The target is a bacterial HTH arsR-type domain-containing protein: MNRVVTNIDDVATILKLLGDKTRLTMMALLDNKNCCVCELVEFFQMSQPAISQHLRKLKDAGLLNETKKAQWVFYSVNKEHEMYSLIQDILAHVPDQQEKLKELEEKGTRILCE

The starting binder is an antibody Fv: VH: QVQLQESGPGLVKPSETLSLTCTVSGGSISSSNNAWGWIRQPPGKGLEWIGSIYSNGNTLYNPSLKSRVTISVDTSKNQFSLKMNSMTAADTAVYYCARLGSTPTGGGPFWRPYGFAYWGQGTLVTVSS VL: QSALTQPPSVSGAPGQRVAISCTGSSADVRAFHAVHWYQQLPRTAPKLLIYGDENRPSGVPDRFSGSQSGTSASLVITGLQPEDEADYFCQSFDNSLNAKVFGTGTKVTVL

In silico complex, binder last:
Amino acid sequence: MNRVVTNIDDVATILKLLGDKTRLTMMALLDNKNCCVCELVEFFQMSQPAISQHLRKLKDAGLLNETKKAQWVFYSVNKEHEMYSLIQDILAHVPDQQEKLKELEEKGTRILCE
Amino acid sequence: QVQLQESGPGLVKPSETLSLTCTVSGGSISSSNNAWGWIRQPPGKGLEWIGSIYSNGNTLYNPSLKSRVTISVDTSKNQFSLKMNSMTAADTAVYYCARLGSTPTGGGPFWRPYGFAYWGQGTLVTVSS
Amino acid sequence: QSALTQPPSVSGAPGQRVAISCTGSSADVRAFHAVHWYQQLPRTAPKLLIYGDENRPSGVPDRFSGSQSGTSASLVITGLQPEDEADYFCQSFDNSLNAKVFGTGTKVTVL
């Protein structure tokens, strides 16, 4: 197999980041969709400062892309990250978050950040 | 200054395996902020990304090609390589090796790759019986 | 197949401004990832011109600029010069294809 773990510190860094339930769920959600902070606040039912702190930790590790649209910032997973194959392996064990997101969109609770 | 040079056969028969090597000079292939890629261009057509490999050995492949592509690194020779099985006439193209550029992240231990900053000159591979 | 569409050609007289669009087939392509631009002179390898939507590598003249708006990215060349006659490609990452993708390419002709 060509999958080689060559740096324990890098793997440990990823595992520490994703060992938090909120950040793990956040990565699973953002792997397929872009979201602004307001949408994540609604999804997680957490305060905006708490959501922003989690996003900052993921962003500082290079795991997120930021895209500005007008006054809003949207986040998505950086699939070009050197550790993305490990992240995908981890996320394969996480329940699909898209049904919860779709349910929120159908109830009209998803905030339009445009 | 980093330089890249492709080497390998210019002619491959249908159904056979293409093997290309990219020799890197002016820099180390094993540096932690390096990533390397293969891109091809059929004559007169656009560019297609084949795959990339990071210094840690992790790979990312174009899913349309993944079943027949392997990219590997030989740090002792400062080289990385492309192996592509089951070649057909549609695989006739100029093949480029390239290095991704990198920028620091916001404070983490990782780097953020960006576009392909350095390219080899390219090598034409023709698939013909 | 490419998820990034560019006009097949644009032209301008020396000194004029040309713009090249790069449009994703869906909002997910453009909204997720930055766009990079490459110049390919005849019979040469591509050269990185713009990365991360708007950044110029060292040695690229400031008459080349990049920008983004919504699902579209743009490369602008001001003060068009004869040596700018080349093919130009955008490149991003397509989440639906899970692949780095290049745009369809634009030939710039200097009149």

Binder residues carry H: for the heavy chain or L: for the light chain, and unprefixed residues belong to the target. Numbering is sequential along each chain. Every structure and outcome here is computed, and none has been measured in a laboratory.

The site spans helices, strands and loops. CDR-H3 sets H:Phe110 against a partly hydrophobic patch around Ile14, Ala61 and Met83, while CDR-H2 and CDR-L3 meet the charged loop bearing Lys79, Glu80 and Glu82. CDR-L1 reaches Asn65 on a strand. Each mutant is built on and compared with the running best, initially the starting Fv.

The first mutant is H:Gly57Leu + H:Gly108Lys + H:Phe110Arg. H:Gly57 grazes Asn2, H:Gly108 shares a backbone hydrogen bond with Asp60, and H:Phe110 lies against Asp10, Thr13, Ile14, Ala61 and His81 through Met83. The combination is predicted to be severely damaging. No reliable pose emerges, so the cause is uncertain, but replacing a well-packed ring with a charge beside nonpolar residues is plausibly costly.

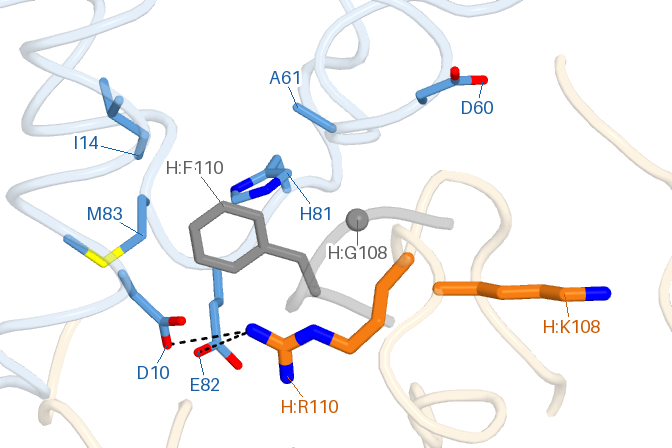
H:Phe110Arg + H:Gly108Lys near Ile14, Asp60, Ala61 and Met83, with old side chains gray, new ones orange and target residues blue. The close-ups each come from a single predicted structure, whose polar contacts are dashed; only those that persist from model to model count as bonds in the text.

In H:Asn56His + H:Pro109Val + H:Phe110Thr, the same ring is replaced along with a proline that rests on Thr13 and an asparagine that skims Val4, Thr6, Glu82 and Met83. This is expected to hurt. Again the complex cannot be modelled with confidence. Threonine probably covers too little of the patch, though the other mutations may contribute.

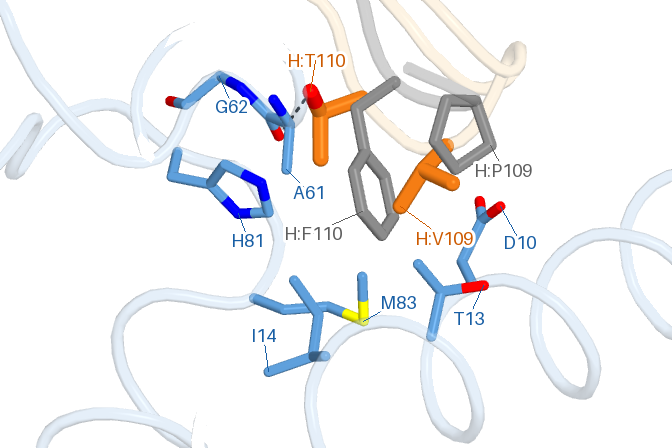
H:Phe110Thr + H:Pro109Val beside Asp10, Thr13, Ile14 and Met83.

Next comes H:Asn58Tyr + H:Gly107Leu + L:His33Glu. H:Asn58 hydrogen-bonds to the Glu82 backbone, H:Gly107 brushes Asp60, and L:His33 hydrogen-bonds to Asn65. The mutant is predicted to be advantageous and becomes the running best. H:Tyr58 lies against Val4, His81, Glu82, Tyr84 and Ser85 and bonds to the Lys79 backbone. L:Glu33 rests on Asn65 and bonds to Ser76, while H:Leu107 still only brushes Asp60. Nearby, H:Asn56 gains a backbone bond with Val5, and H:Gly108 loses its bond with Asp60. The tyrosine's broad contact is a likely source of the gain, although it is not tested alone.

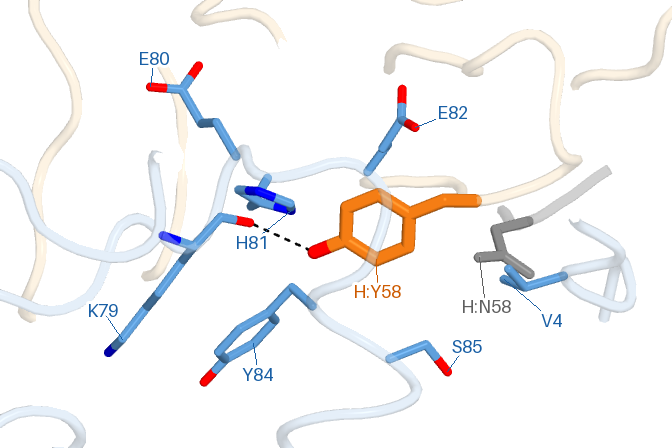
H:Asn58Tyr among Val4, Lys79, His81, Glu82, Tyr84 and Ser85.

H:Asn33Tyr + H:Tyr58Phe + L:Phe93Tyr removes that tyrosine's hydroxyl. Of the other old residues, H:Asn33 scarcely reaches Glu82, and L:Phe93 leans on Lys79 and Glu80. The set is predicted to be deleterious. H:Phe58 keeps most of the ring's packing but loses Val4 and the bond to Lys79. L:Tyr93 and L:Asn98 no longer pack against Lys79, and H:Tyr33 adds nothing. Poorer contact around this lysine may explain the result.

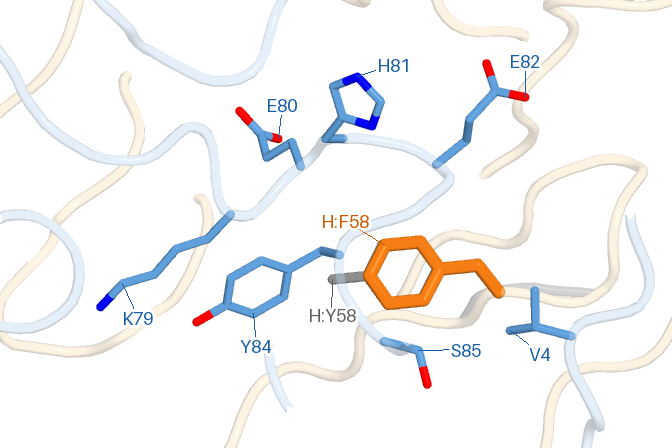
H:Tyr58Phe with Val4, Lys79, Glu82 and Tyr84.

H:Tyr54Phe + H:Asn56Phe + L:Arg30Lys alters separate parts of the interface. H:Tyr54 bonds to the Glu80 backbone and touches Glu82, while H:Asn56 bonds to the backbones of Val5 and Glu82. L:Arg30 contacts Asn34 and Phe74 and forms a salt bridge with Glu39, despite the like charge of Lys33 nearby. These changes are expected to hurt. L:Lys30 keeps the salt bridge, and both phenylalanines find packing partners, but the hydrogen bonds at H:54 and H:56 disappear. Backbone polar groups here probably need partners that a bare ring cannot supply.

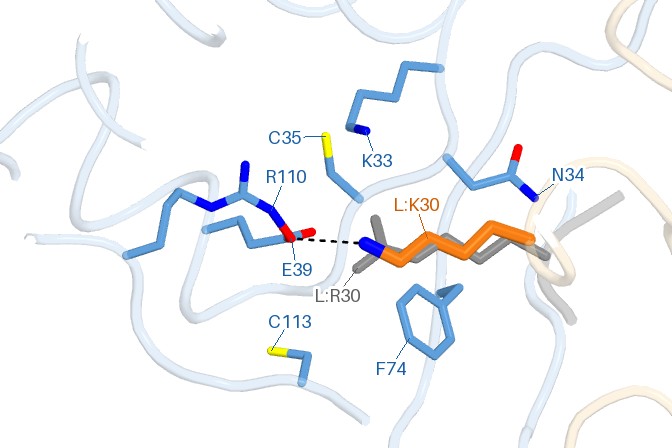
L:Arg30Lys near Lys33, Asn34, Glu39 and Phe74.

H:Phe110Leu + H:Pro113Ile + L:Arg30Glu replaces the ring on the Ile14 patch, a proline touching Glu80 and the arginine paired with Glu39. It is predicted to be strongly deleterious. There is no dependable pose to inspect, but leucine lacks the ring's flat surface, and the new glutamate could repel Glu39.

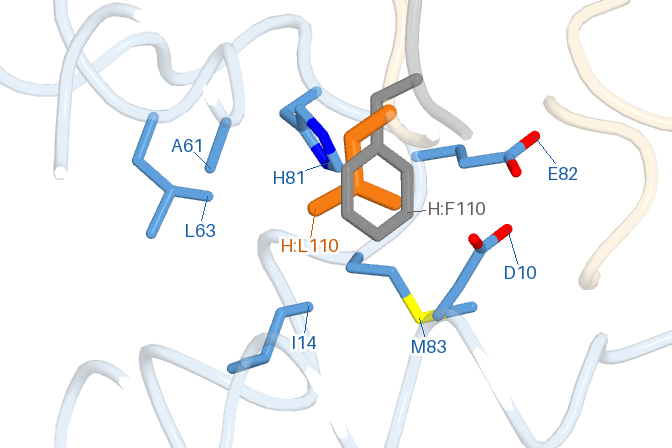
H:Phe110Leu beside Ile14, Ala61, Leu63 and Met83.

H:Asn56Asp + H:Gly106Ser + H:Phe110Tyr adds a hydroxyl to that ring, puts a charge on the residue bonded to Val5 and Glu82, and replaces a glycine whose backbone bonds with Asp60. It is expected to hurt badly, and the binder's placement becomes uncertain. The hydroxyl may be hard to accommodate in the patch, or the aspartate may repel Glu82. Chemically similar residues need not be interchangeable at an interface.

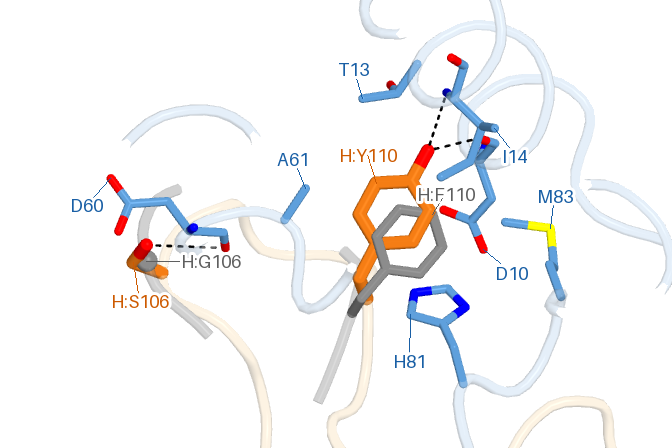
H:Phe110Tyr + H:Gly106Ser with Ile14, Asp60, Ala61 and Met83.

In H:Ser32Arg + H:Gly106His + L:Lys100Arg, the old serine has no stable target contact, the glycine bonds with Asp60, and the lysine pairs with Glu80. The mutant is predicted to be beneficial and takes over as the running best. H:Arg32 forms salt bridges with Asp10 and Glu82. H:His106 and L:Arg100 preserve their predecessors' interactions and add packing. H:Leu107 now settles against Asp60 and Ala61, gaining a backbone bond to Asp60 as H:Thr105 loses one. A long cation reaching acidic residues is an attractive explanation, though the added packing may matter too.

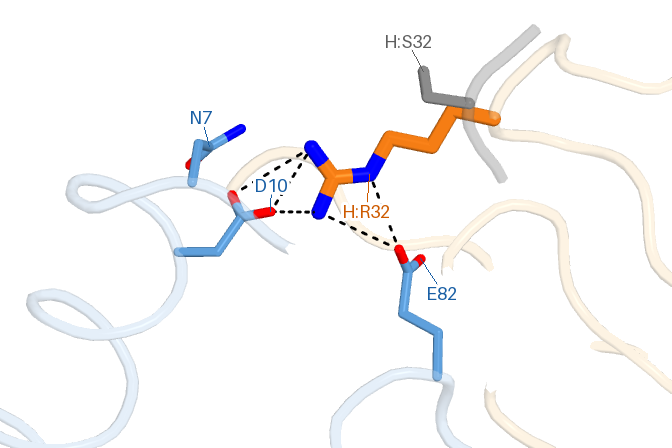
H:Ser32Arg near Asn7, Asp10 and Glu82.

H:Leu107Trp + L:Val29Ile + L:Arg100Tyr changes a leucine lying on Leu17, Asp60 and Ala61, a valine on Phe74 and the arginine paired with Glu80. It is predicted to be highly damaging. The tryptophan adds contact with Thr13 and the isoleucine with Lys69, but the binder shifts. L:Tyr100 offers Glu80 a hydrogen bond in place of the salt bridge, and H:Arg32 parts from Asp10. Lost charge pairing, perhaps with crowding by tryptophan, seems to outweigh the extra contact.

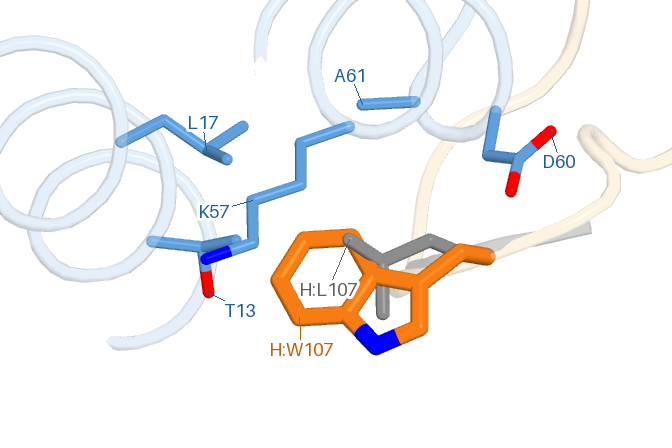
H:Leu107Trp beside Thr13, Leu17, Asp60 and Ala61.

Consider H:Tyr61Trp + H:Arg112Lys + L:Phe93Tyr. H:Tyr61 grazes Asn2, H:Arg112 bonds to Asn65 and the backbones of Lys59 and Leu64, and L:Phe93 rests on Lys79 and Glu80. The set is predicted to be neutral and is not kept. H:Trp61 finds no lasting contact, while H:Lys112 loses Lys59, keeps the other bonds and touches Gly62, suggesting that either long cation can serve. L:Tyr93 retains its packing this time, which points tentatively to H:Tyr58Phe as the problem when those mutations were combined.

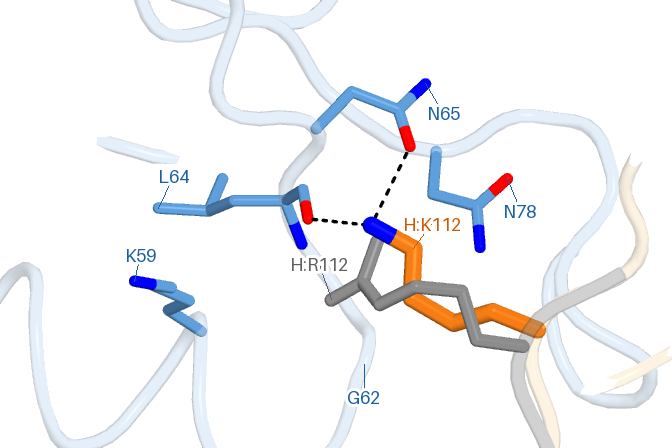
H:Arg112Lys with Lys59, Gly62, Leu64 and Asn65.

H:Phe110Met + L:Asn98Thr + L:Arg100Tyr replaces the ring against Ile14 and Met83, an asparagine bonded to Lys79 and the salt-bridge partner of Glu80. This is expected to hurt greatly. The pose moves, leaving H:Met110 without stable contact, L:Thr98 without the hydrogen bond and L:Tyr100 without the charge pair. Flexible methionine may substitute poorly for a rigid ring, but both mutants containing L:Arg100Tyr shift, so that mutation is also suspect.

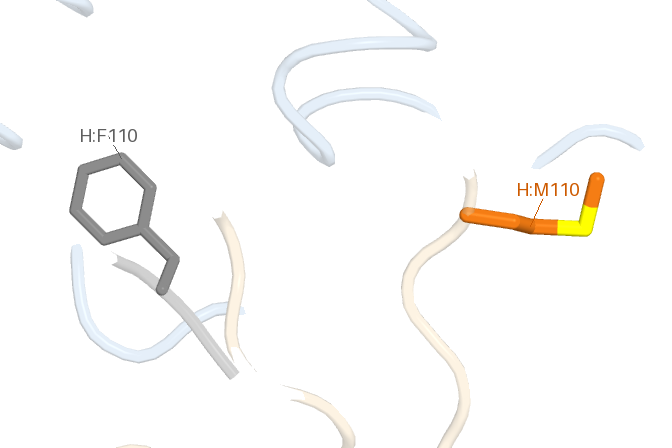
H:Phe110Met, with the old binder overlaid on the mutant's pose.

In H:Asn56Ser + H:His106Pro + L:Glu33Asp, the old asparagine bonds with Val5 and Glu82, the histidine bonds with Asp60, and the glutamate contacts Asn65, Thr67, Lys69 and Ser76. The changes are predicted to be tolerated, with no clear gain, so the running best stands. H:Ser56 preserves the asparagine's bonds, and L:Asp33 bonds to Asn65 and Ser76. Proline, which has no backbone NH, still touches Asp60 but loses its bond. A new bond from H:Ser55 to Glu82 may help offset the losses.

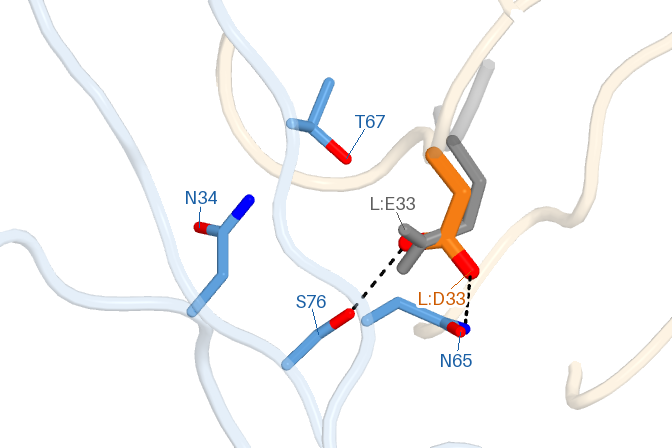
L:Glu33Asp near Asn34, Asn65, Thr67 and Ser76.

H:Asn56Ser + H:Gly57Asp + L:Pro57Leu puts the same serine in different company. H:Gly57 only skims Asn2, Arg3 and Val4, and L:Pro57 has no lasting target contact. This mutant is expected to help and becomes the running best. H:Asp57 forms a salt bridge with Arg3, H:Ser56 keeps the bond to Glu82 but not to Val5, and L:Leu57 remains out of contact. Since the serine also appears in a neutral mutant, the new charge pair is the likeliest contributor.

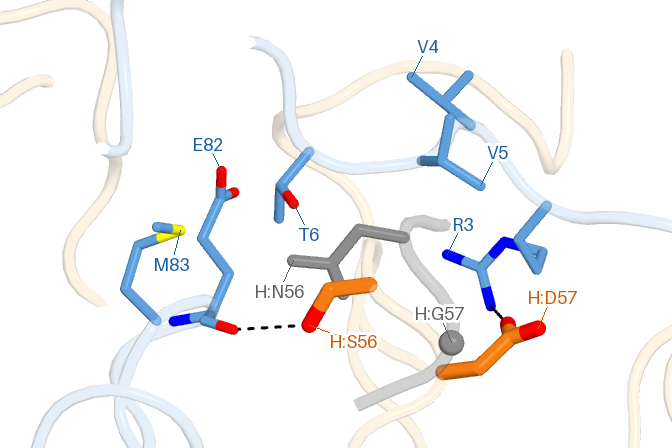
H:Asn56Ser + H:Gly57Asp beside Arg3, Val4, Val5 and Glu82.

H:Tyr58Val + H:Pro109Val + H:Phe110Trp changes the tyrosine contacting Lys79 and Tyr84, a proline now just brushing Asp10 and the ring on the Ile14 patch. It is predicted to be damaging. Tryptophan additionally reaches Thr13 and Ala61, but H:Leu107 loses its packing against Leu17 and Asp60. H:Val58 keeps Tyr84 without bonding to Lys79, and H:Val109 adds nothing. The lost bond, or displacement by the larger ring, could be responsible.

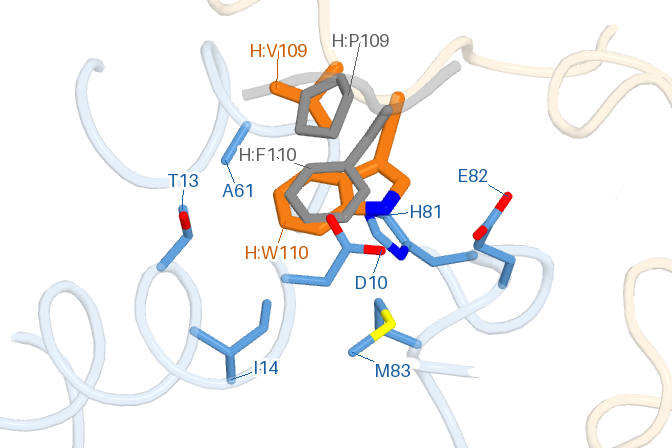
H:Phe110Trp + H:Pro109Val with Asp10, Thr13, Ile14, Ala61 and Met83.

The overall best carries H:Ser32Arg + H:Asn56Ser + H:Gly57Asp + H:Asn58Tyr + H:Gly106His + H:Gly107Leu + L:His33Glu + L:Lys100Arg. Together these are predicted to be highly advantageous relative to the start, and the interface is modelled with confidence.

Its sequence is: VH: QVQLQESGPGLVKPSETLSLTCTVSGGSISSRNNAWGWIRQPPGKGLEWIGSIYSSDYTLYNPSLKSRVTISVDTSKNQFSLKMNSMTAADTAVYYCARLGSTPTHLGPFWRPYGFAYWGQGTLVTVSS VL: QSALTQPPSVSGAPGQRVAISCTGSSADVRAFEAVHWYQQLPRTAPKLLIYGDENRLSGVPDRFSGSQSGTSASLVITGLQPEDEADYFCQSFDNSLNARVFGTGTKVTVL

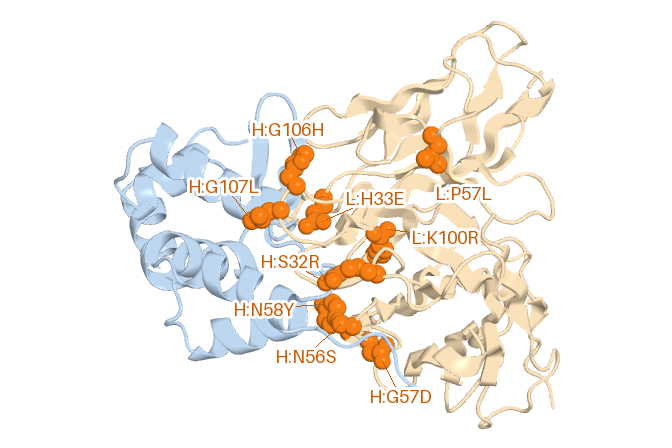
The whole final complex, with the target pale blue, the binder pale orange and side chains that differ from the start shown as orange spheres.

Against this target, the predictions favor a nonpolar anchor supported by hydrogen bonds and matched charges, although every mutation was tried in combination and individual roles are inferred. The anchor is phenylalanine at H:110, since every mutant replacing it fares worse. Tyrosine at H:58 combines packing with a bond to the Lys79 backbone, and leucine at H:107 covers Leu17 and Ala61. The favored charges are arginine at H:32 for Asp10 and Glu82, a cation at L:100 for Glu80, arginine at L:30 for Glu39 and aspartate at H:57 for Arg3.

Hydrogen-bonding side chains appear useful too: tyrosine at H:54, serine or asparagine at H:56 and asparagine at L:98. There seems to be latitude for arginine or lysine at H:112, either acid at L:33 and histidine or proline at H:106. The predictions argue against replacing the anchor, stripping polar groups from CDR-H2 or trading a salt bridge for extra bulk.